A nanobody against a ThiS family protein from Micrococcales

The starting design is a nanobody of 118 residues: QVQLQESGGGLVQAGGSLRLSCAASGTTSPIIAMGWYRQAPGKERELVAGILHDGNADYADSVKSRFTISRDNAKNTVYLQMNSLKPEDTAVYYCAALAEDDPEDMYWGQGTQVTVSS

Its target is a ThiS family protein from Micrococcales: MTEKTTADVRFFAGAAHAFGTSEQRVEFEGTTLGDLLEALRSGAISEAGPDAGEVLGRCSFLVNAVSENDPKARLVASEGGTIRVDVLPPFAGG

Predicted structure:
């Protein structure tokens, strides 16, 4: 049995446009930021456009409002039991 | 609706300094990121510096070591300290923000002129 994680993902500006939505609850296999990113690249967001994976590669991330860009970082729920991930493109849109 | 108010632009001689300020209002939600862009005549608008809610900052290569971005979350205000200014820094500087209220759009200020004379 592979461990599954649920995160509330928000996409901002160009990332929202690339993924076709500004927010989505995502269930994925694994426990790390890298596992979430692989799910996002692999079609976890049905509205995602063809450039979403490339855009994602230029993004930075906040996990529970704290910068986190290490794909090995384990995602841990905040007080209140949720994992929040904000996906932020470079301000110039890459 | 988020509104951005810029100040601090002006005319300065090369080698001088300016400090830009931008205050955000019109929301009680956190501003996820704030930053500065600039646009010189005949050029595309470019990112100068950005800062996240947690204080993590990033800079364009052309301004690294000379410019410092900071924010005061209690005031929803971002600052750009610009040192060792060069004539090529001459541009209209725009404050920009990403907010939870409308995450698909960036909010923009009206711009403040910075002119660096030789």
């Amino acid at each position: 049995m592979t461990e599954k994680t649920t995160a509330d993902v928000r996409f901002f500006a160009g990332a929202a446009h690339a993924f076709g939505t500004s927010e989505q609850r995502v269930e994925f296999e694994g426990t790390t930021l890298g596992d979430l990113l692989e799910a996002l690249r692999s079609g976890a967001i049905s509205e995602a456009g063809p450039d979403a994976g490339e855009v994602l590669g230029r993004c930075s991330f906040l996990v529970n409002a704290v910068s986190e860009n290490d794909p090995k970082a384990r995602l841990v729920a905040s007080e209140g039991g949720t994992i929040r991930v904000d996906v932020l493109p470079p301000f110039a849109g890459g | 609706q988020v509104q951005l108010q810029e100040s601090g632009g002006g005319l300065v001689q090369a080698g001088g300094s300016l400090r830009l300020s931008c205050a955000a209002s019109g929301t009680t939600s956190p501003i996820i990121a704030m930053g500065w862009y600039r646009q010189a005549p005949g050029k595309e608008r470019e990112l100068v510096a950005g800062i996240l809610h947690d204080g993590n900052a990033d800079y364009a290569d052309s301004v690294k070591s000379r410019f410092t971005i900071s924010r005061d979350n209690a005031k929803n205000t971002v600052y750009l300290q610009m040192n060792s200014l060069k004539p090529e820094d001459t541009a209209v500087y725009y404050c920009a923000a990403l907010a939870e209220d409308d995450p698909e759009d960036m909010y923009w200020g009206q711009g403040t002129q910075v002119t660096v004379s030789s």

The binder gathers Ala33, Tyr37, Leu47 and Leu98 around Phe91 in the target's C-terminal tail. Its CDR2 loop lies against target Leu62, Val66, Ser67 and Leu88, while CDR3 reaches target Arg10, Phe12, Ala13 and His17. Numbering is sequential along each chain and follows no antibody scheme. Every structure and effect described here is computed rather than measured.

Each mutant is made from, and compared with, the parent sequence, meaning the best design so far. Substitutions are always in the binder.

What is the verdict on Gly50Asp, Asp54Asn and Pro103Arg?

Prediction: Strongly detrimental, with no reliable placement on the target. In the parent sequence, Gly50 grazes target Phe91, Asp54 hydrogen-bonds to target Ser67, and Pro103 rests against target Phe12 and Ser22. New charges beside aromatic rings may be costly, as may neutralizing Asp54, but these effects cannot be separated.

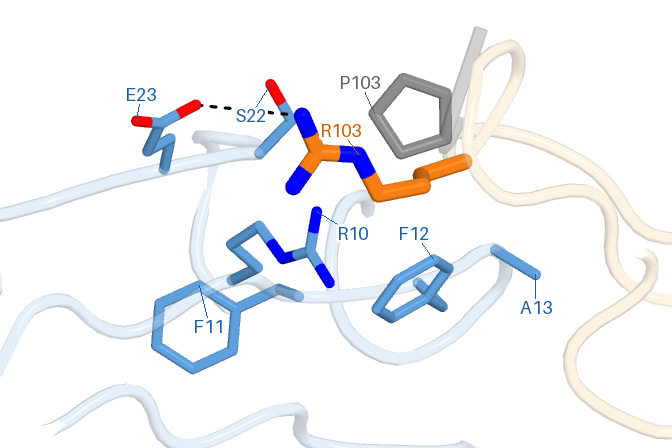
Pro103Arg is shown with the old side chain gray, the new one orange, and target residues including Arg10, Phe12 and Ser22 blue. Throughout, dashed lines are the polar contacts of just the one model drawn; the text goes by what most predictions agree on, which may be fewer bonds.

Is the mutant with Ala33Pro, Asp54Glu and Glu100Asp expected to keep, gain or lose binding?

Prediction: Likely to lose a great deal, and its position becomes uncertain. Both acid swaps preserve charge but change reach, which could disturb the hydrogen bonds to target Ser67 and the salt bridge to target Arg10. Proline might also strain the backbone where Ala33 meets target Phe91.

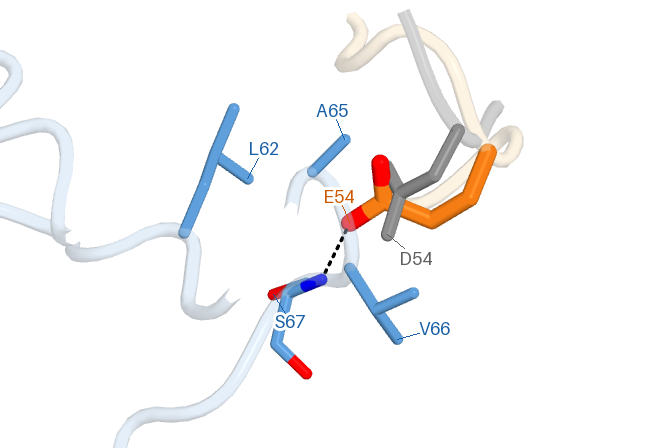
Asp54Glu appears beside target Leu62, Val66 and Ser67.

Do Asn56Thr, Ala99Ile and Glu104His strengthen binding?

Prediction: No, modelled binding gets weaker. Thr56 still lies against target Ser67, and Ile99, like alanine, only skims target Phe12. His104 lacks the backbone hydrogen bond that Glu104 makes to target His17, and Asp54 loses one to target Ser67. These losses may outweigh new contacts along the target's tail.

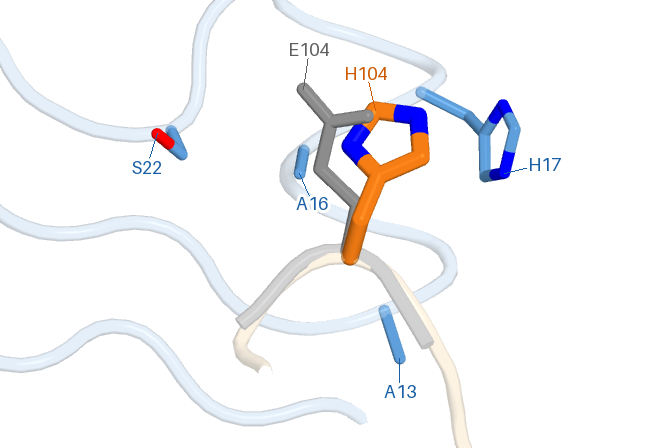
Glu104His is drawn with target Ala13, Ala16 and His17.

Asp54Glu, Leu98Phe and Glu100Asp: keep or toss?

Prediction: Toss; expected binding worsens sharply, and no dependable complex emerges. Leu98 normally fits against target Phe12 and Phe91, where a rigid ring may be too bulky. The two acid swaps recur here, however, so phenylalanine cannot be singled out.

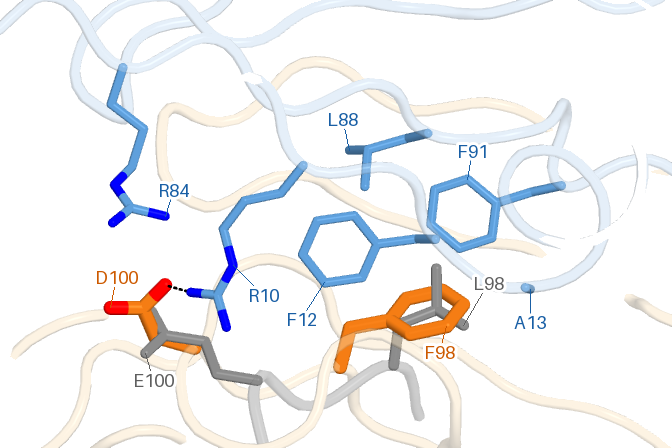
Leu98Phe and Glu100Asp are shown near target Arg10, Phe12 and Phe91.

What is the verdict on Asp54Met with Leu98Tyr?

Prediction: Very detrimental, leaving the binding arrangement unresolved. Methionine cannot reproduce aspartate's hydrogen bonds to target Ser67, and tyrosine brings bulk and a hydroxyl to the hydrophobic patch at target Phe12 and Phe91. Either could account for the decline.

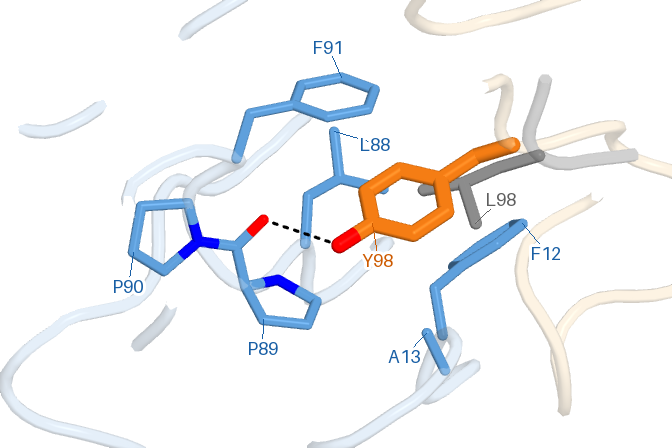
Leu98Tyr appears among target Phe12, Leu88 and Phe91.

Should Pro103Met with Met106Glu keep, gain or lose binding?

Prediction: Likely to gain binding. Met103 retains proline's contacts with target Phe12 and Ser22 and the backbone hydrogen bond to target Ala13, while its longer side chain also reaches target Arg10. Glu106 settles against target Ala13, which Met106 only brushes. Closer packing at either position may explain the gain, and both substitutions enter the parent sequence.

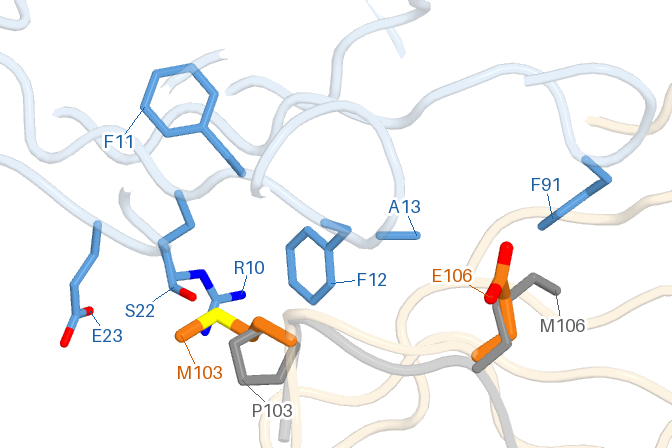
Pro103Met and Met106Glu are drawn with target Arg10, Phe12, Ala13 and Phe91.

Does pairing Asn56Tyr with Asp58Glu strengthen binding?

Prediction: No, binding is expected to weaken. Tyr56 keeps the contact with target Ser67, and Glu58 just reaches target Ser60, where Asp58 has no lasting partner. Some contacts form elsewhere, but binder Ala33 and Leu47 both come away from target Phe91, suggesting a less favorable seating of the tail.

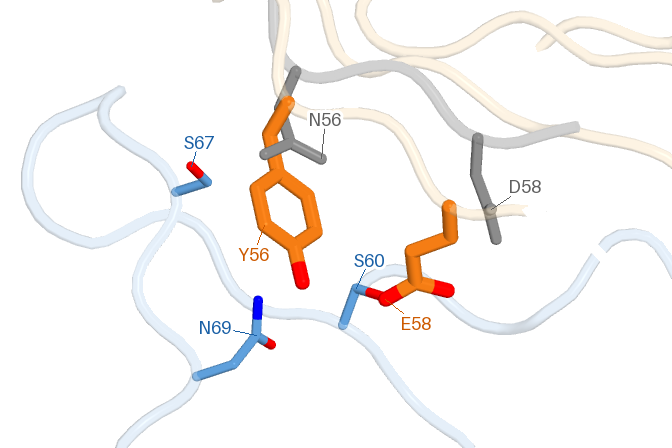
Asn56Tyr and Asp58Glu appear near target Ser60, Ser67 and Asn69.

Ile51Val and Asn56Lys: keep or toss?

Prediction: Either; computed binding is about the same. Lys56 lies against target Ser67 as asparagine does, and Val51 gives up only a glancing touch on target Phe91. Little changes at the interface, and the parent sequence stays as it is.

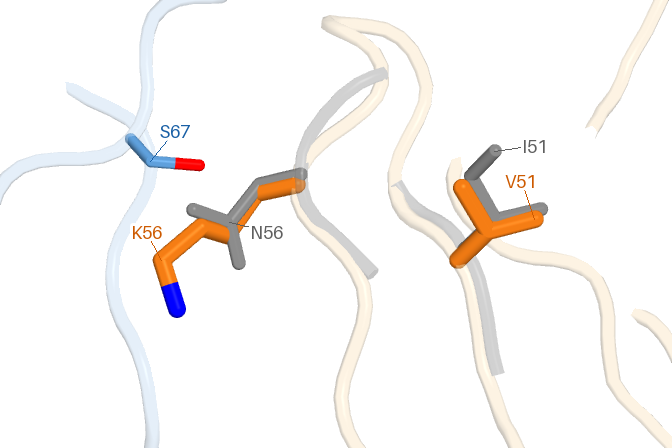
Asn56Lys and Ile51Val are shown with target Ser67.

What is the verdict on Ile51Tyr and Asp54Tyr?

Prediction: Severely detrimental, with no trustworthy fit to the target. A large ring replaces the compact acid that contacts target Val66 and Ser67, plausibly breaking its hydrogen bonds. Ile51 hardly meets the target, so any harm from tyrosine there might arise within the nanobody.

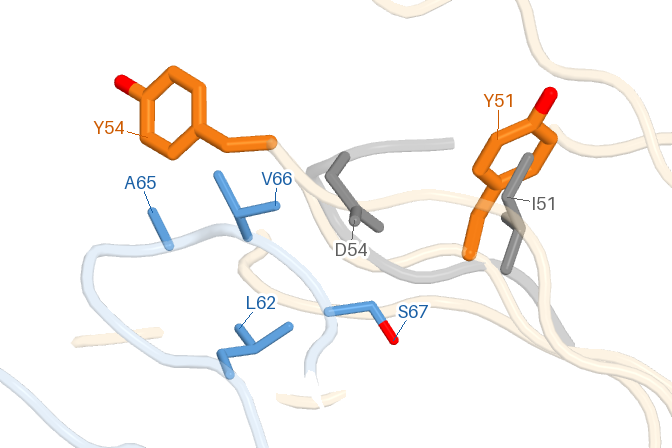
Asp54Tyr and Ile51Tyr are drawn with target Leu62, Val66 and Ser67.

Would a mutant carrying Ala33Gln, Leu52Phe and Ala57Pro keep, gain or lose binding?

Prediction: Likely to lose heavily. Gln33 stays on target Phe91, and Phe52 adds target Ser60 to leucine's contacts. Binder Leu47 and Glu106 lose target Ala92 and Ala13, respectively, but the contacts hardly explain so large a drop. Position 57 has no steady target contact before or after, though proline there might distort CDR2.

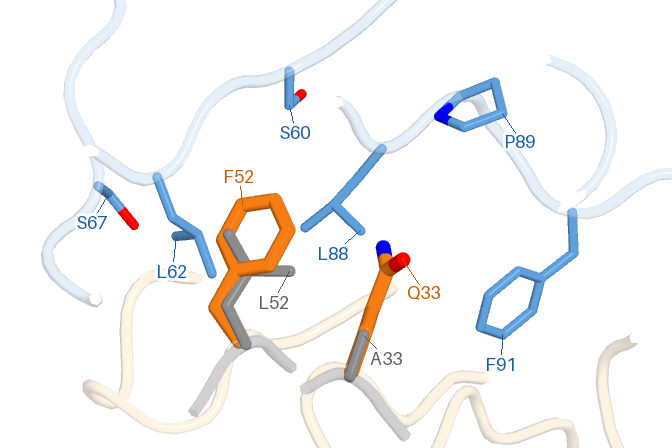
Leu52Phe and Ala33Gln appear with target Ser60, Leu62, Leu88 and Phe91.

Do Leu52Ile and Met103Pro make binding stronger?

Prediction: No, it weakens in the model. Ile52 keeps leucine's contacts with target Leu62 and Leu88, although nearby Asp54 slips off target Val66. Restoring proline removes position 103's packing against target Arg10. That fits a useful role for methionine, but isoleucine's different branching could also contribute.

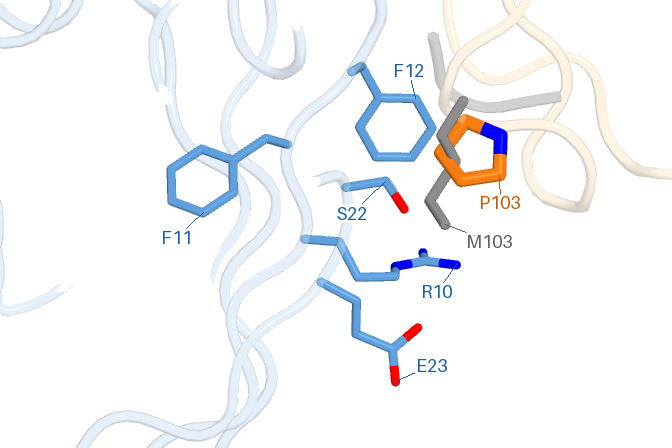
Met103Pro is shown beside target Arg10, Phe12 and Ser22.

Ala33Gln, Gly50Thr and Asp58Lys: keep or toss?

Prediction: Keep; expected binding improves. Thr50 supplies a side chain against target Phe91, which glycine scarcely reaches, and Gln33 maintains alanine's contact with that ring. Lys58 hydrogen-bonds to target Ser60, which the shorter aspartate does not. Binder Ala96 and Glu106 also close on target Phe91 as Leu47 withdraws. A snugger pocket and the new bond may both help, and all three substitutions join the parent sequence.

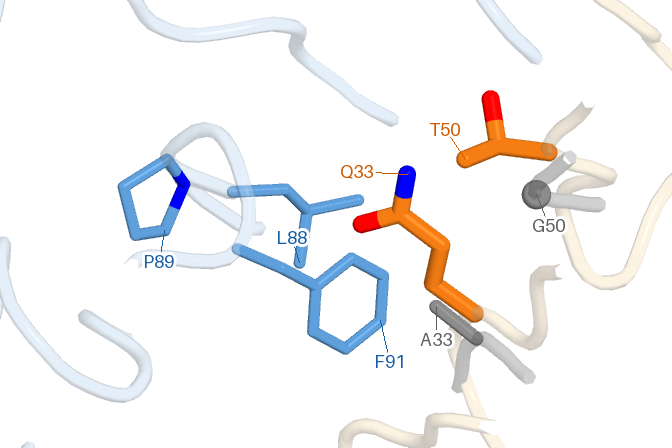
Ala33Gln and Gly50Thr are drawn with target Leu88, Pro89 and Phe91.

What is the verdict on Leu52Phe with His53Ile?

Prediction: Greatly beneficial. In this parent sequence Leu52 rests only on target Leu62, whereas Phe52 spans target Ser60, Leu62 and Leu88. Ile53 lightly touches target Leu62 and Ala65, where histidine has no stable contact, and binder Asn56 gains a hydrogen bond to target Ser67. The broader ring probably covers this largely hydrophobic surface better, though the credit belongs to the pair. Both are carried forward.

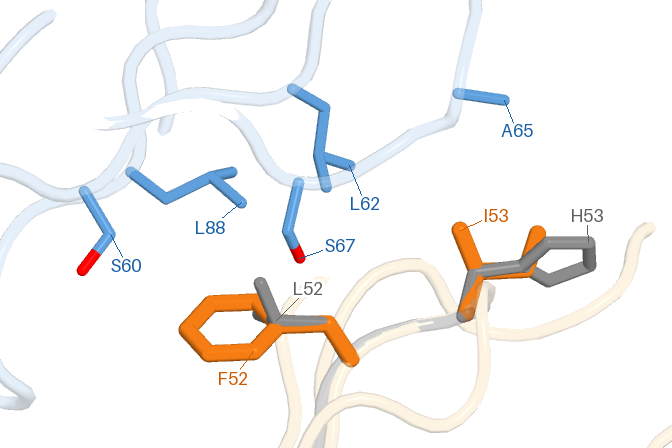
Leu52Phe and His53Ile appear beside target Ser60, Leu62, Ala65 and Leu88.

Are Asn56His and Ala97Tyr together expected to keep, gain or lose binding?

Prediction: Likely to lose binding. His56 still touches target Ser67 but lacks asparagine's hydrogen bond. Tyr97 makes no more contact with target Phe91 than alanine does, and neighboring Leu98 loses target Leu88. The missing bond or a displaced CDR3 could be responsible.

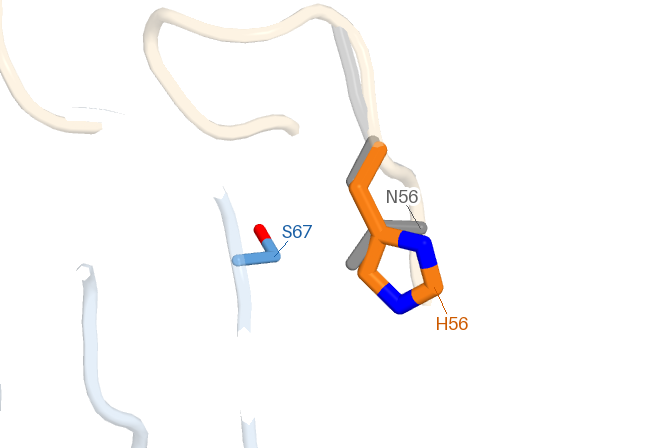
Asn56His is shown next to target Ser67.

Do Asp54Gln, Ala97Val and Leu98Asp strengthen binding?

Prediction: No, computed binding is far weaker, and the binder has no clear placement. Asp98 puts a charge where leucine meets target Phe12, Leu88 and Phe91, probably a poor trade on so oily a surface. Gln54 may disrupt the bonds to target Ser67, while Val97 alters a position with little target contact.

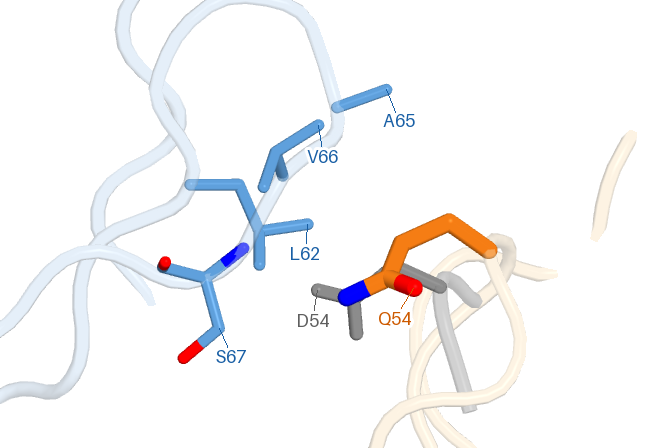
Asp54Gln is drawn near target Ala65, Val66 and Ser67.

Phe52Tyr and Asp54Gly: keep or toss?

Prediction: Toss; modelled binding worsens greatly. Gly54 merely brushes target Ala65, giving up aspartate's packing and its hydrogen bonds to target Ser67. Tyr52 holds target Leu62 and Leu88 but loses target Ser60. The missing aspartate seems the likelier cause, though the added hydroxyl may matter too.

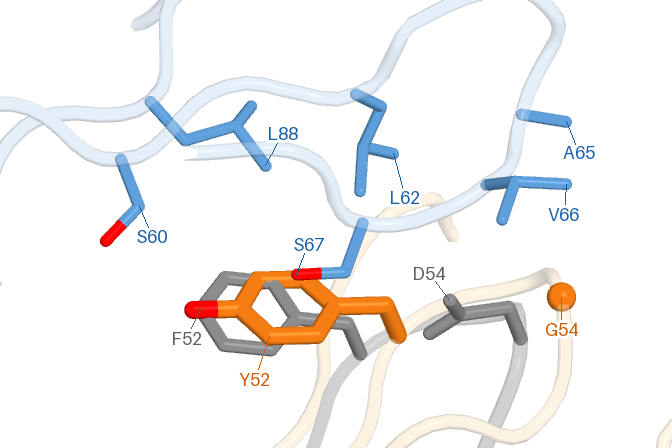
Phe52Tyr and Asp54Gly appear with target Ser60, Leu62, Ser67 and Leu88.

What is the verdict on Ala97Phe and Leu98Arg?

Prediction: Detrimental. Arg98 preserves leucine's contacts with target Phe12 and Phe91 and hydrogen-bonds to the backbone of target Pro89, but leaves target Leu88. Position 97 remains marginal to the interface, and binder Glu104 loses its bond to target His17. The new hydrogen bond may not repay the cost of placing a charge among hydrophobic residues.

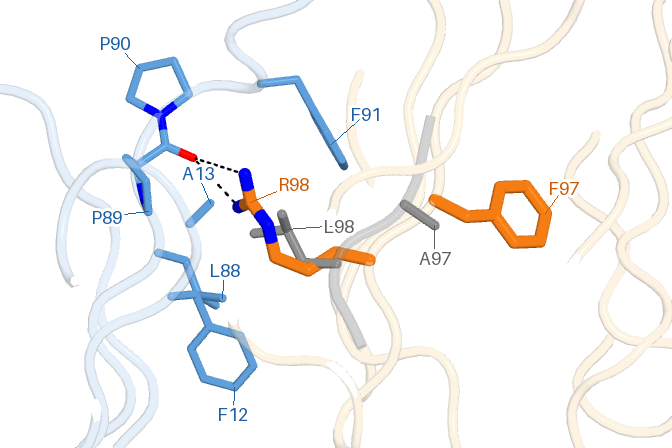
Leu98Arg and Ala97Phe are shown with target Phe12, Leu88, Pro89 and Phe91.

Would Asp54Gln with Ala97Glu keep, gain or lose binding?

Prediction: Likely to lose much of it, with no convincing complex. Glutamine is longer than aspartate and uncharged, so it may fit poorly against target Ser67. Glu97 could add a penalty by bringing charge to where alanine grazes target Phe91.

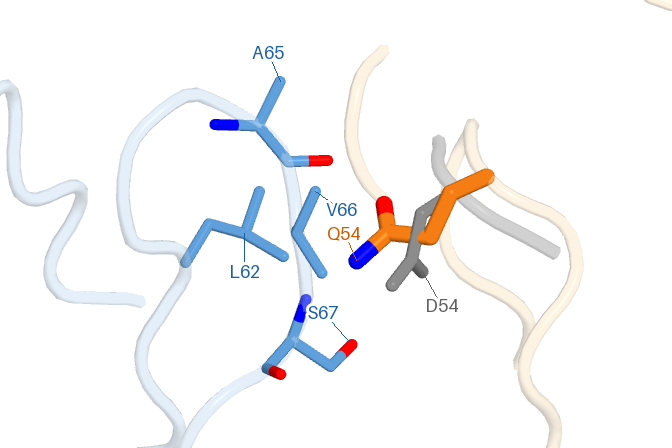
Asp54Gln is laid onto the parent sequence's pose beside target Leu62, Val66 and Ser67.

The best design overall carries Ala33Gln, Gly50Thr, Leu52Phe, His53Ile, Asp58Lys, Pro103Met and Met106Glu. Its interface is confidently modelled, and it is predicted to bind far better than the starting design.

Its sequence is: QVQLQESGGGLVQAGGSLRLSCAASGTTSPIIQMGWYRQAPGKERELVATIFIDGNAKYADSVKSRFTISRDNAKNTVYLQMNSLKPEDTAVYYCAALAEDDMEDEYWGQGTQVTVSS

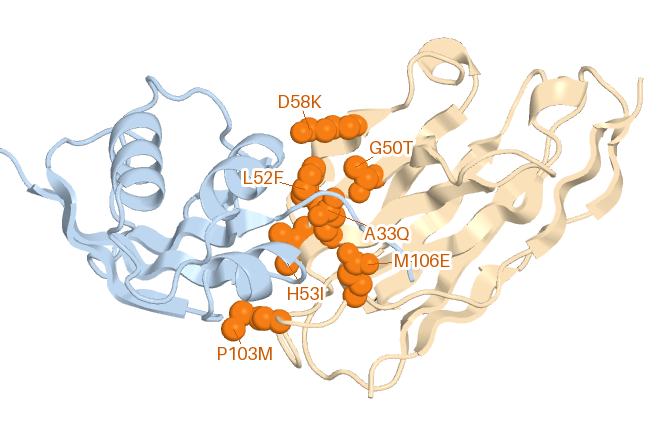
The whole final complex shows the target in pale blue and the binder in pale orange, with side chains that differ from the start as orange spheres.

What does this target want from a binder? The predictions favor a close enclosure of target Phe91, supplied by binder Gln33, Tyr37, Thr50, Ala96, Leu98, Glu106 and Trp108, with Tyr37 and Glu106 hydrogen-bonding to the tail's backbone. In CDR2, they favor hydrophobic Phe52 and Ile53 near target Leu62, a short acid at 54 and an amide at 56 for target Ser67, and a long hydrogen-bond donor at 58 for target Ser60. In CDR3, they favor leucine at 98, glutamate at 100 for the salt bridge to target Arg10, and flexible, nonpolar methionine at 103 across target Arg10 and Phe12.

The predictions argue most consistently against replacing Asp54, since every mutant lacking it fares far worse, even with asparagine or glutamate. They also disfavor mutants with aromatic or charged residues at 98, larger side chains at 97, a shorter acid at 100 or proline at 57. Because every substitution comes with others, these preferences are inferences from combinations. Ala33Gln and Leu52Phe show why that matters: both appear in a much poorer mutant, yet both belong to the best design.